# Side-chain substitutions in a minibinder against HisH

The target was imidazole glycerol phosphate synthase subunit HisH.

Target sequence: MRVAIIDYGSGNLRSATKAFERAAREAGIDATIDLTDKPDHVASADRIVLPGVGAYADCSAGLNAMPGMHEALIEAVEKKAHPFLGICVGMQLMSSRGLEKTVSTGLGWIEGDVVEMTPSDPTLKIPQIGWNTLEIRHAHPLFDGIKTGADGLHAYFVHSYHLAAKHSTDVIATTNYGGAMTAFVGRDNMAGAQFHPEKSQTLGLALISNFLRWKP

Starting binder: NEILRDPERREFFRDLSRFVRIYRKPGRYTIEELVRFDIDADAGFEEDGKTPLSDLSIEEIVELVRRLN

Folding the sequences together gives this model.
């Protein structure tokens, strides 16, 4: 199988590539991890990964500036229904809109707006940087065999904004950061993590392994 | 410089420098805190548990990052 990681100039590209290669190797999955900026490579891939770090608007502009890439995403993810994973701002771009700095249009796959977190505990720093636990709201294959909850594994978070999803059925997991914050979204063949699986140690490798086996 | 001649070190340092540039905010997180968070998170995925910059002290890595900010 071939997994395309989209290189539009954003994301932890080295870390994501290494994490996917390691997860495939350790799971005994024959996968080529293709870090690519070519729409044809994305449109023909078996699985698609969209990373991203920084401001929503900058990532949206970077992705939209790539001729043919939006059409390649439509072909692979919407028409062919191949598995998709968004990471951090890559997950946020799945939303309807981002409200960071300016109003930016997203992919529209997960209805909702990306808005600044407002934790109820004023001592909590923005951005959230560090490890936090996950609360599963809906069962999802990507969490198979992953211990979650207060005594579960930790995911690595680094973000100031989160996806305020319109439909609670799209919110697969939350994290507690002065209130419930969206940590993972899912709909059909599309999934997204606010945390960084490529930096989340055991949890991250298990999630990536589940993604590589996922048959939505 | 000589550190950046290795493609893997160059990619690591590029990602680390971008992370620090994005998330440094006075009164919230220091460059040193951000470097430590990112280095600690990456170490778990390297084959020998070390990053491409692990033969440098944290202070040396922080100084390299400061030169780009």
């Amino acid at each position: 199988m071939r997994v395309a990681i989209i290189d539009y100039g954003s994301g932890n590209l080295r870390s994501a590539t290494k994490a996917f290669e390691r997860a495939a190797r350790e799971a005994g999955i024959d996968a080529t991890i293709d870090l690519t900026d070519k729409p044809d490579h994305v449109a023909s891939a078996d699985r698609i990964v969209l990373p991203g770090v920084g401001a929503y608007a900058d990532c949206s502009a970077g992705l939209n500036a790539m001729p043919g890439m939006h059409e390649a995403l439509i072909e692979a993810v919407e028409k062919k229904a191949h598995p998709f994973l968004g990471i951090c701002v890559g997950m946020q771009l799945m939303s309807s809109r981002g409200l960071e700095k300016t109003v930016s249009t997203g992919l529209g796959w997960i209805e909702g707006d990306v808005v600044e977190m407002t934790p109820s505990d004023p001592t909590l720093k923005i951005p959230q940087i560090g490890w936090n636990t996950l609360e599963i709201r809906h069962a999802h294959p990507l969490f198979d065999g992953i211990k979650t909850g207060a005594d579960g594994l930790h995911a690595y978070f680094v973000h100031s904004y989160h996806l305020a999803a319109k439909h609670s059925t799209d919110v697969i997991a939350t994290t507690n950061y002065g209130g419930a914050m969206t940590a993972f979204v899912g709909r059909d063949n599309m999934a997204g993590a606010q945390f960084h699986p490529e930096k989340s140690q055991t949890l991250g490798l298990a999630l990536i392994s589940n993604f590589l086996r996922w048959k939505p | 410089n000589e550190i950046l001649r290795d493609p893997e070190r160059r990619e690591f340092f590029r990602d680390l420098s971008r992370f620090v540039r994005i998330y440094r905010k006075p009164g919230r997180y220091t460059i040193e805190e951000l470097v430590r968070f990112d280095i600690d998170a990456d170490a778990g995925f390297e084959e020998d548990g070390k990053t491409p910059l692990s033969d440098l002290s944290i202070e040396e890595i922080v100084e390299l990052v400061r030169r780009l900010n």

All structures and outcomes here were computed by a model, not measured in an assay.

## The two helices

Round 1 tried A41Y in helix 2, and predicted binding was weaker than for the starting design. The binder's Ala41 had rested against the target's Tyr156 and Lys199, whereas the tyrosine variant could not be placed reliably. A space that suits a methyl group may be too tight for an aromatic ring.

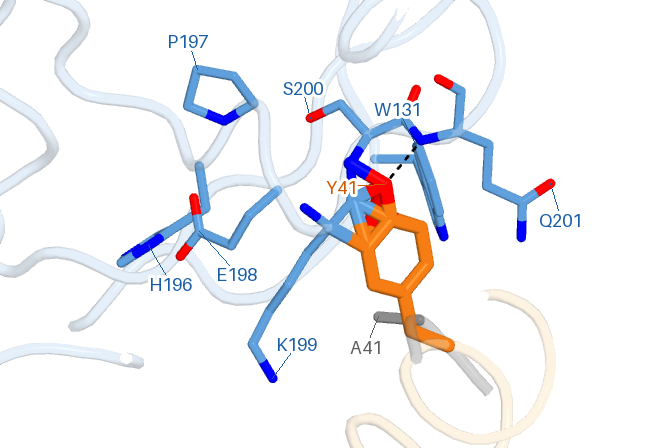
A41Y, with the old side chain in gray, the new one in orange, and target residues including Trp131, Glu198 and Lys199 in blue. Throughout, dashed lines are the polar contacts of just the one model drawn; the discussion ignores those that don't recur across predictions.

In round 2, D15P in helix 1 gave a variant expected to be a weaker binder. The binder's Asp15 had only grazed the target's Arg14, so there was little direct contact to lose. No dependable complex emerged, plausibly because proline lacks a backbone NH and disturbs helices.

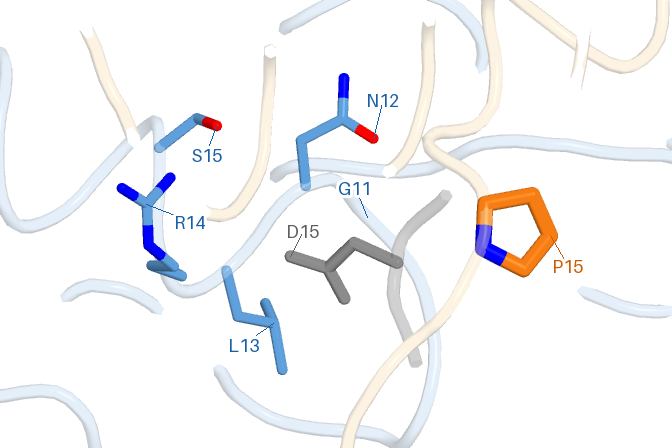
D15P beside the target stretch from Gly11 to Ser15.

F19V, also in helix 1, was computed to be unfavorable in round 3. The binder's Phe19 had lain against the target's Val158, and with valine the binding arrangement became uncertain. Valine is short and branches next to the backbone, so it may have been a poor fit for this helical position.

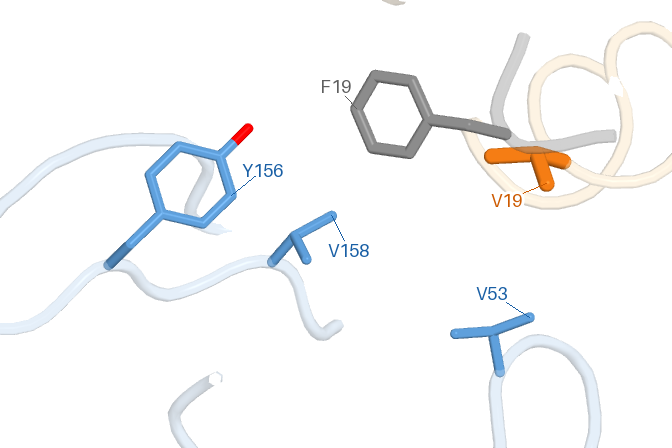
F19V near the target's Val53, Tyr156 and Val158.

Round 4 placed G44I in helix 2, and the variant was predicted to bind more weakly. The backbone of the binder's Gly44 had formed a hydrogen bond with the target's Arg22. The model gave no trustworthy placement for the variant, but a bulky hydrocarbon side chain may be ill suited to these polar surroundings.

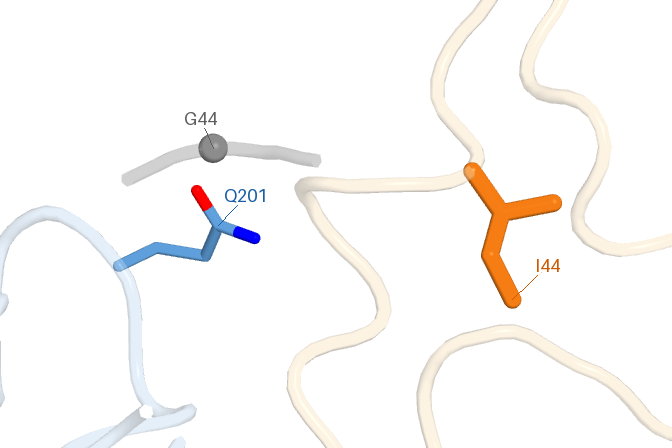
G44I next to the target's Gln201.

With E8D in helix 1, the round 5 design was less likely to bind, by the model. The binder's Glu8 had made salt bridges to the target's Arg14 and Lys18. Aspartate keeps the charge but is one carbon shorter, which suggests that reach matters, although the new complex was too uncertain to show this.

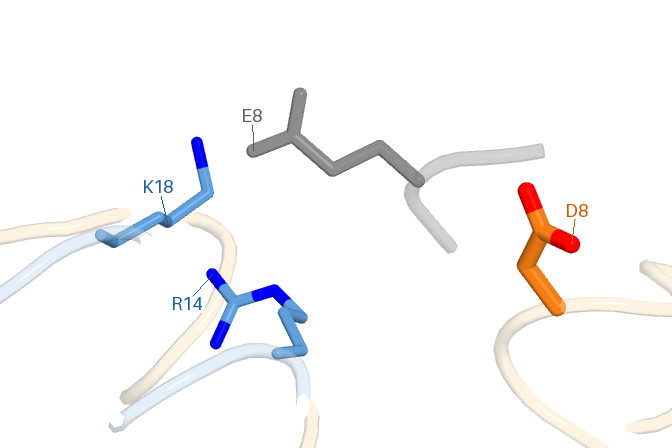
E8D with the target's Arg14 and Lys18.

## The loops and neighboring helix positions

Round 6 combined R28I+Y29I+F45S and was computed to be unfavorable. In the binder's loop, Arg28 had hydrogen-bonded through its backbone to the target's Lys125, while Tyr29 lay across the target's Lys125, Pro127 and Ile129 and bonded to the Pro127 backbone. In helix 2, Phe45 had nestled among the target's Ala19, Glu198, Lys199 and Leu205. The variant had no reliable placement. Removing two aromatic rings probably cost packing, but no single substitution can be blamed.

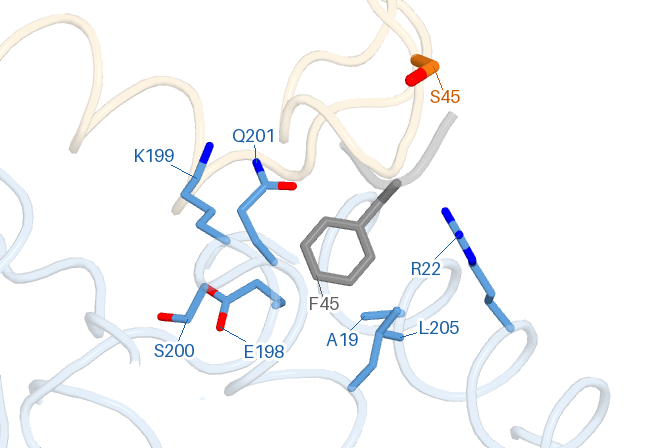
F45S among target residues including Ala19, Arg22, Lys199 and Leu205.

The loop substitution P52R left predicted binding about the same in round 7 and was not kept. The binder's Pro52 had no consistent partner, and arginine brought a positive charge near the target's Arg14 and Lys18. Elsewhere, the binder's Glu11 and Glu33 gained salt bridges to the target's Arg14 and Lys125, respectively, which may have offset the repulsion.

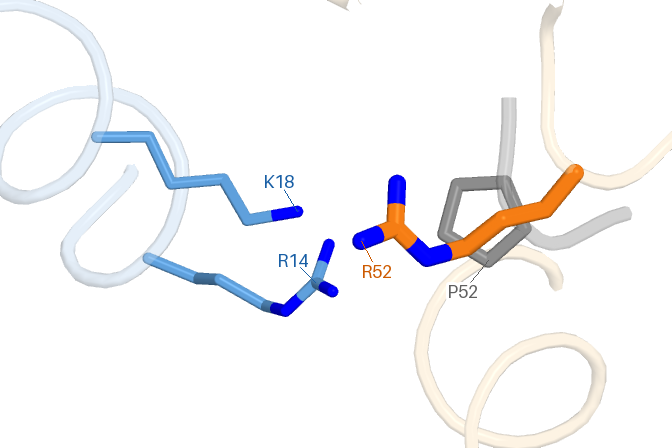
P52R near the target's Arg14 and Lys18.

Round 8 made F12D in helix 1, and predicted binding was weaker, leaving the starting design as the running best. The binder's Phe12 had only brushed the target's Arg14, and the variant's position on the target was unresolved. These contacts do not explain the result, though the ring may support the binder's own fold.

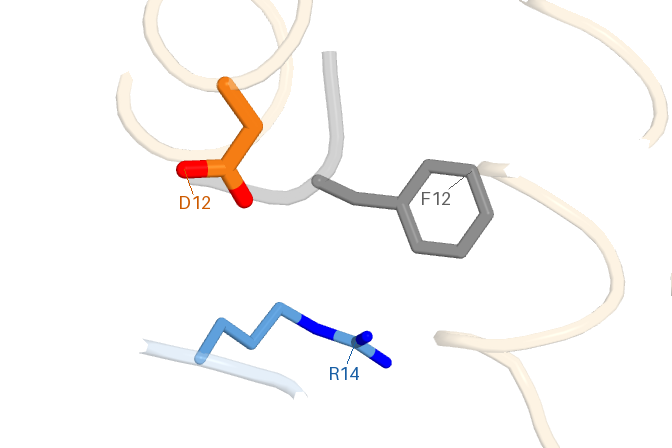
F12D beside the target's Arg14.

## Around the target's Arg14 and Lys199

Round 9 brought together F19L+G44E+F45H, and the variant was predicted to bind far more tightly, becoming the running best. In helix 2, Glu44 made a salt bridge to the target's Arg14, where glycine had offered a backbone hydrogen bond to the target's Arg22. Neither Leu19 nor His45 of the binder held a lasting contact, although both phenylalanines had. Meanwhile, the binder's Asp15 gained packing against the target's Asn12 and hydrogen bonds to the backbone of its Leu13 and Arg14. The new polar contacts may have outweighed the lost packing, but the gain belongs to the set as a whole.

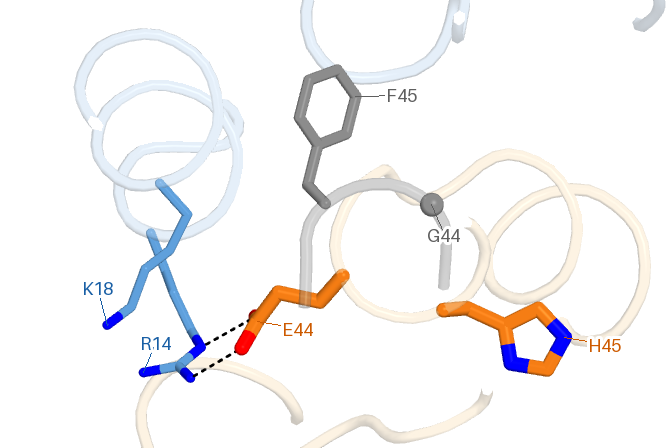
G44E+F45H with the target's Arg14 and Lys18.

In round 10, H45F gave a design expected to be a stronger binder, and it was carried forward with Leu19 and Glu44. Where histidine had found no stable partner, Phe45 settled against the target's Ala19, Glu198, Lys199, Gln201 and Leu205, and its backbone bonded to the target's Arg22. The binder's Asp15 lost some of its new contacts. A nonpolar ring appears to suit this patch, where the carbon stems of polar side chains add to the hydrophobic surface.

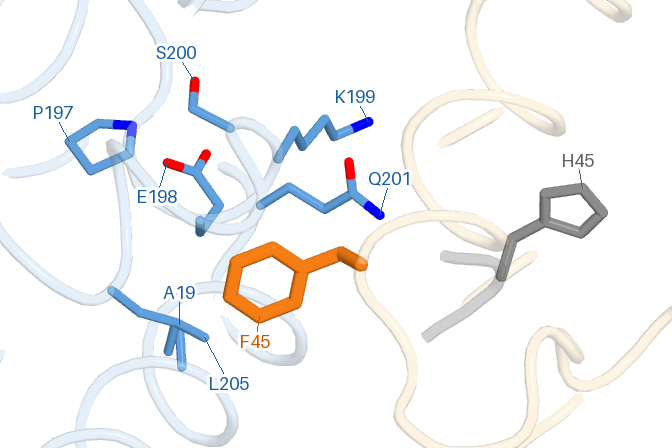
H45F amid the target's Ala19, Leu205 and the loop from Pro197 to Gln201.

P52A, in round 11, made the design far less likely to bind, by the model, and proline was retained. In the running best, this loop residue now leaned on the target's Arg14, and with alanine no credible complex was found. Lost packing or a looser loop could be responsible. Arginine had been tolerated here, but in a design where proline lacked that contact.

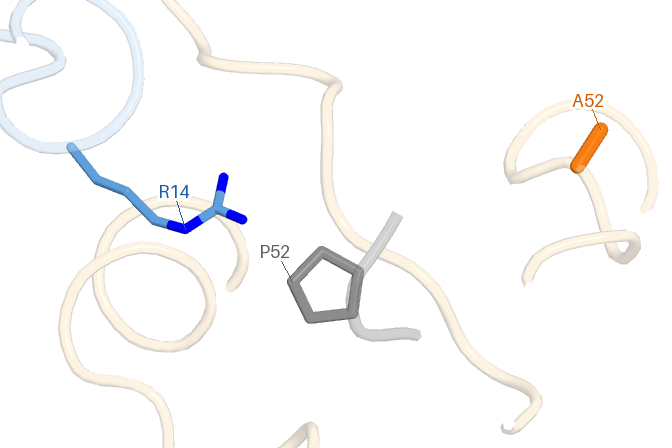
P52A next to the target's Arg14.

Round 12 tested D15E in helix 1, and predicted binding was stronger, so the substitution joined the running best. The binder's Asp15 had been only in light contact with the target from Gly11 to Arg14. Glu15 packed against the target's Asn12 and Arg14 and hydrogen-bonded to the backbone of its Leu13, Arg14 and Ser15, as well as to the Ser15 side chain. These residues begin a target helix, where exposed backbone NH groups welcome a negative charge. The extra carbon probably let the carboxylate reach them.

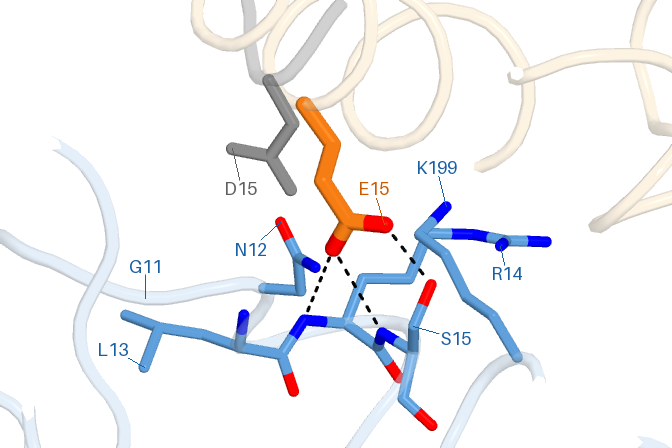
D15E with the target's Gly11 to Ser15 and Lys199.

At the same position, E15Y was computed to be highly unfavorable in round 13 and was dropped. Tyrosine touched the target's Gly11, Asn12, Val53 and Lys199, but made none of the glutamate's hydrogen bonds. Added packing, here and elsewhere, apparently could not replace a carboxylate capping the target helix.

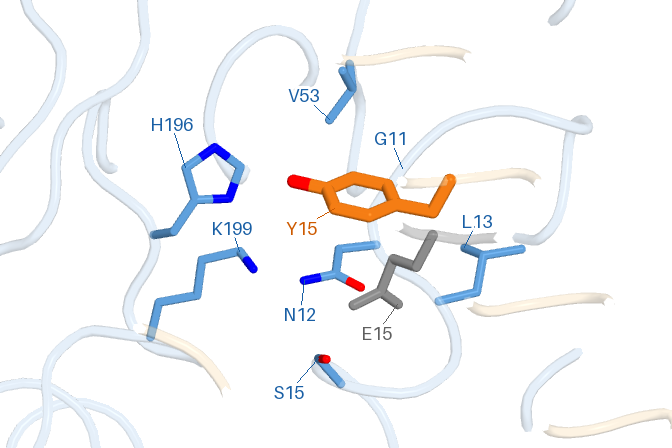
E15Y near target residues including Gly11, Asn12, Val53 and Lys199.

## The target's Lys125 loop and Lys18 helix

Round 14 applied R28F+Y29E+F45Y, giving a variant expected to be a much weaker binder, and none of the three was kept. In the binder's loop, Phe28 and Glu29 lost the hold their predecessors had on the target's Lys125, Ile126, Pro127 and Ile129. In helix 2, Tyr45 preserved the ring's packing and bonded to the backbone of the target's Pro197, Ser200 and Gln201, though no longer to its Arg22. The binder's Glu8 also lost its salt bridge to the target's Lys18. The disengaged loop is a plausible cause, but its effect was not isolated.

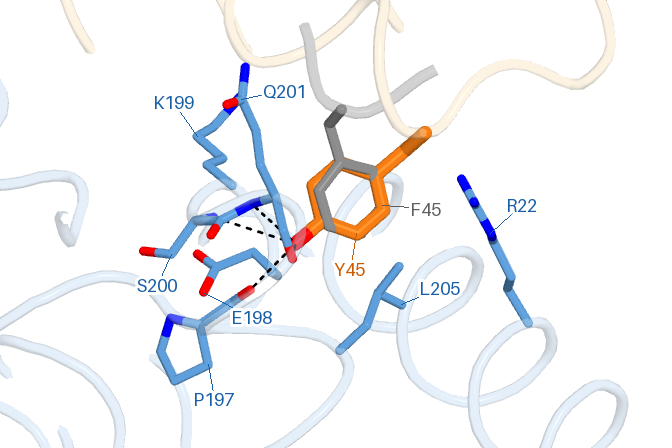
F45Y with the target's Arg22, Pro197 to Gln201, and Leu205.

With R28V alone, the round 15 design was predicted to bind more tightly and became the running best. Valine kept the backbone hydrogen bond to the target's Lys125 and added packing against that residue. Arginine's bond to the backbone of the target's Ile126 disappeared, but the binder's Lys25 supplied one instead, and its Leu19 came to rest on the target's Val53. A compact hydrophobic group seems to suit the lysine's carbon stem.

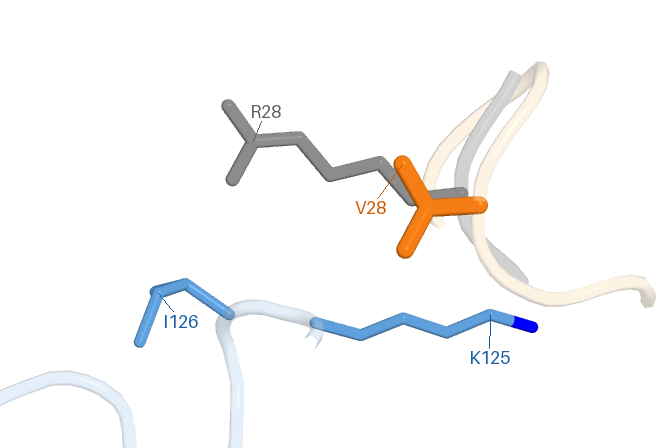
R28V beside the target's Lys125 and Ile126.

Round 16 introduced E8W in helix 1; predicted binding was far weaker, and glutamate stayed. Tryptophan lay against the target's Lys18 but could not replace the salt bridges to that residue and the target's Arg14. The binder's Glu15, Glu44 and Pro52 also lost contacts with the target's Lys199, Gln201 and Arg14, respectively. Together with E8D, this suggests that the position needs both negative charge and length.

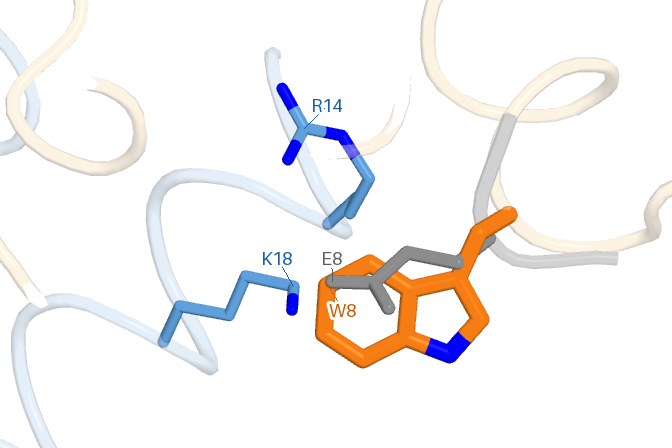
E8W with the target's Arg14 and Lys18.

## The whole interface

The best design overall came from round 15. It carried D15E+F19L+R28V+G44E and was predicted to bind far more tightly than the start, with a confidently modelled interface.

Final binder: NEILRDPERREFFRELSRLVRIYRKPGVYTIEELVRFDIDADAEFEEDGKTPLSDLSIEEIVELVRRLN

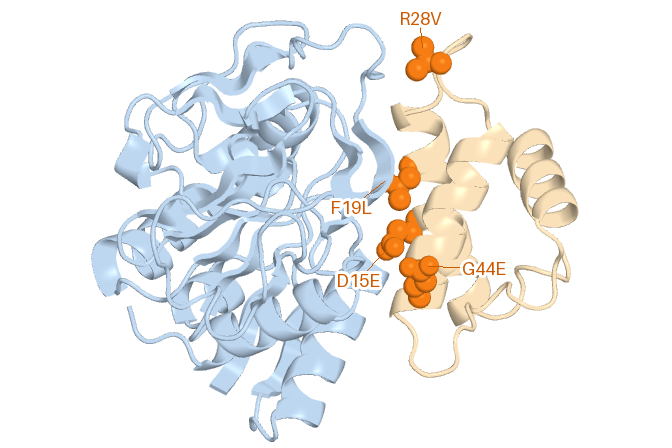
The final complex, with the target in pale blue, the binder in pale orange, and side chains that differ from the start as orange spheres.

The predictions favor acidic side chains with enough reach on binder helix 1: Glu8 for the target's Arg14 and Lys18, and Glu15 for the helix beginning at the target's Leu13. On binder helix 2, Asp38 and Asp42 paired with the target's Lys199, though neither was varied. The binder's Glu44 and Leu19 ended up against the target's Gln201 and Val53, respectively, but their separate contributions are unknown.

For packing, the predictions favor phenylalanine at binder position 45, by the target's Ala19 and Leu205, and a small residue at 41, by its Tyr156. They also favor the binder's Val28 and Tyr29 along the target's Lys125 loop, and its Phe12 and Pro52 against the target's Arg14.

In the binder, they disfavor shortening Glu8, replacing Glu8 or Glu15 with an aromatic residue, and substituting Asp12, Pro15, Val19, Tyr41, Ile44 or Ala52. Both combinations that removed the binder's Tyr29 were also computed to be unfavorable.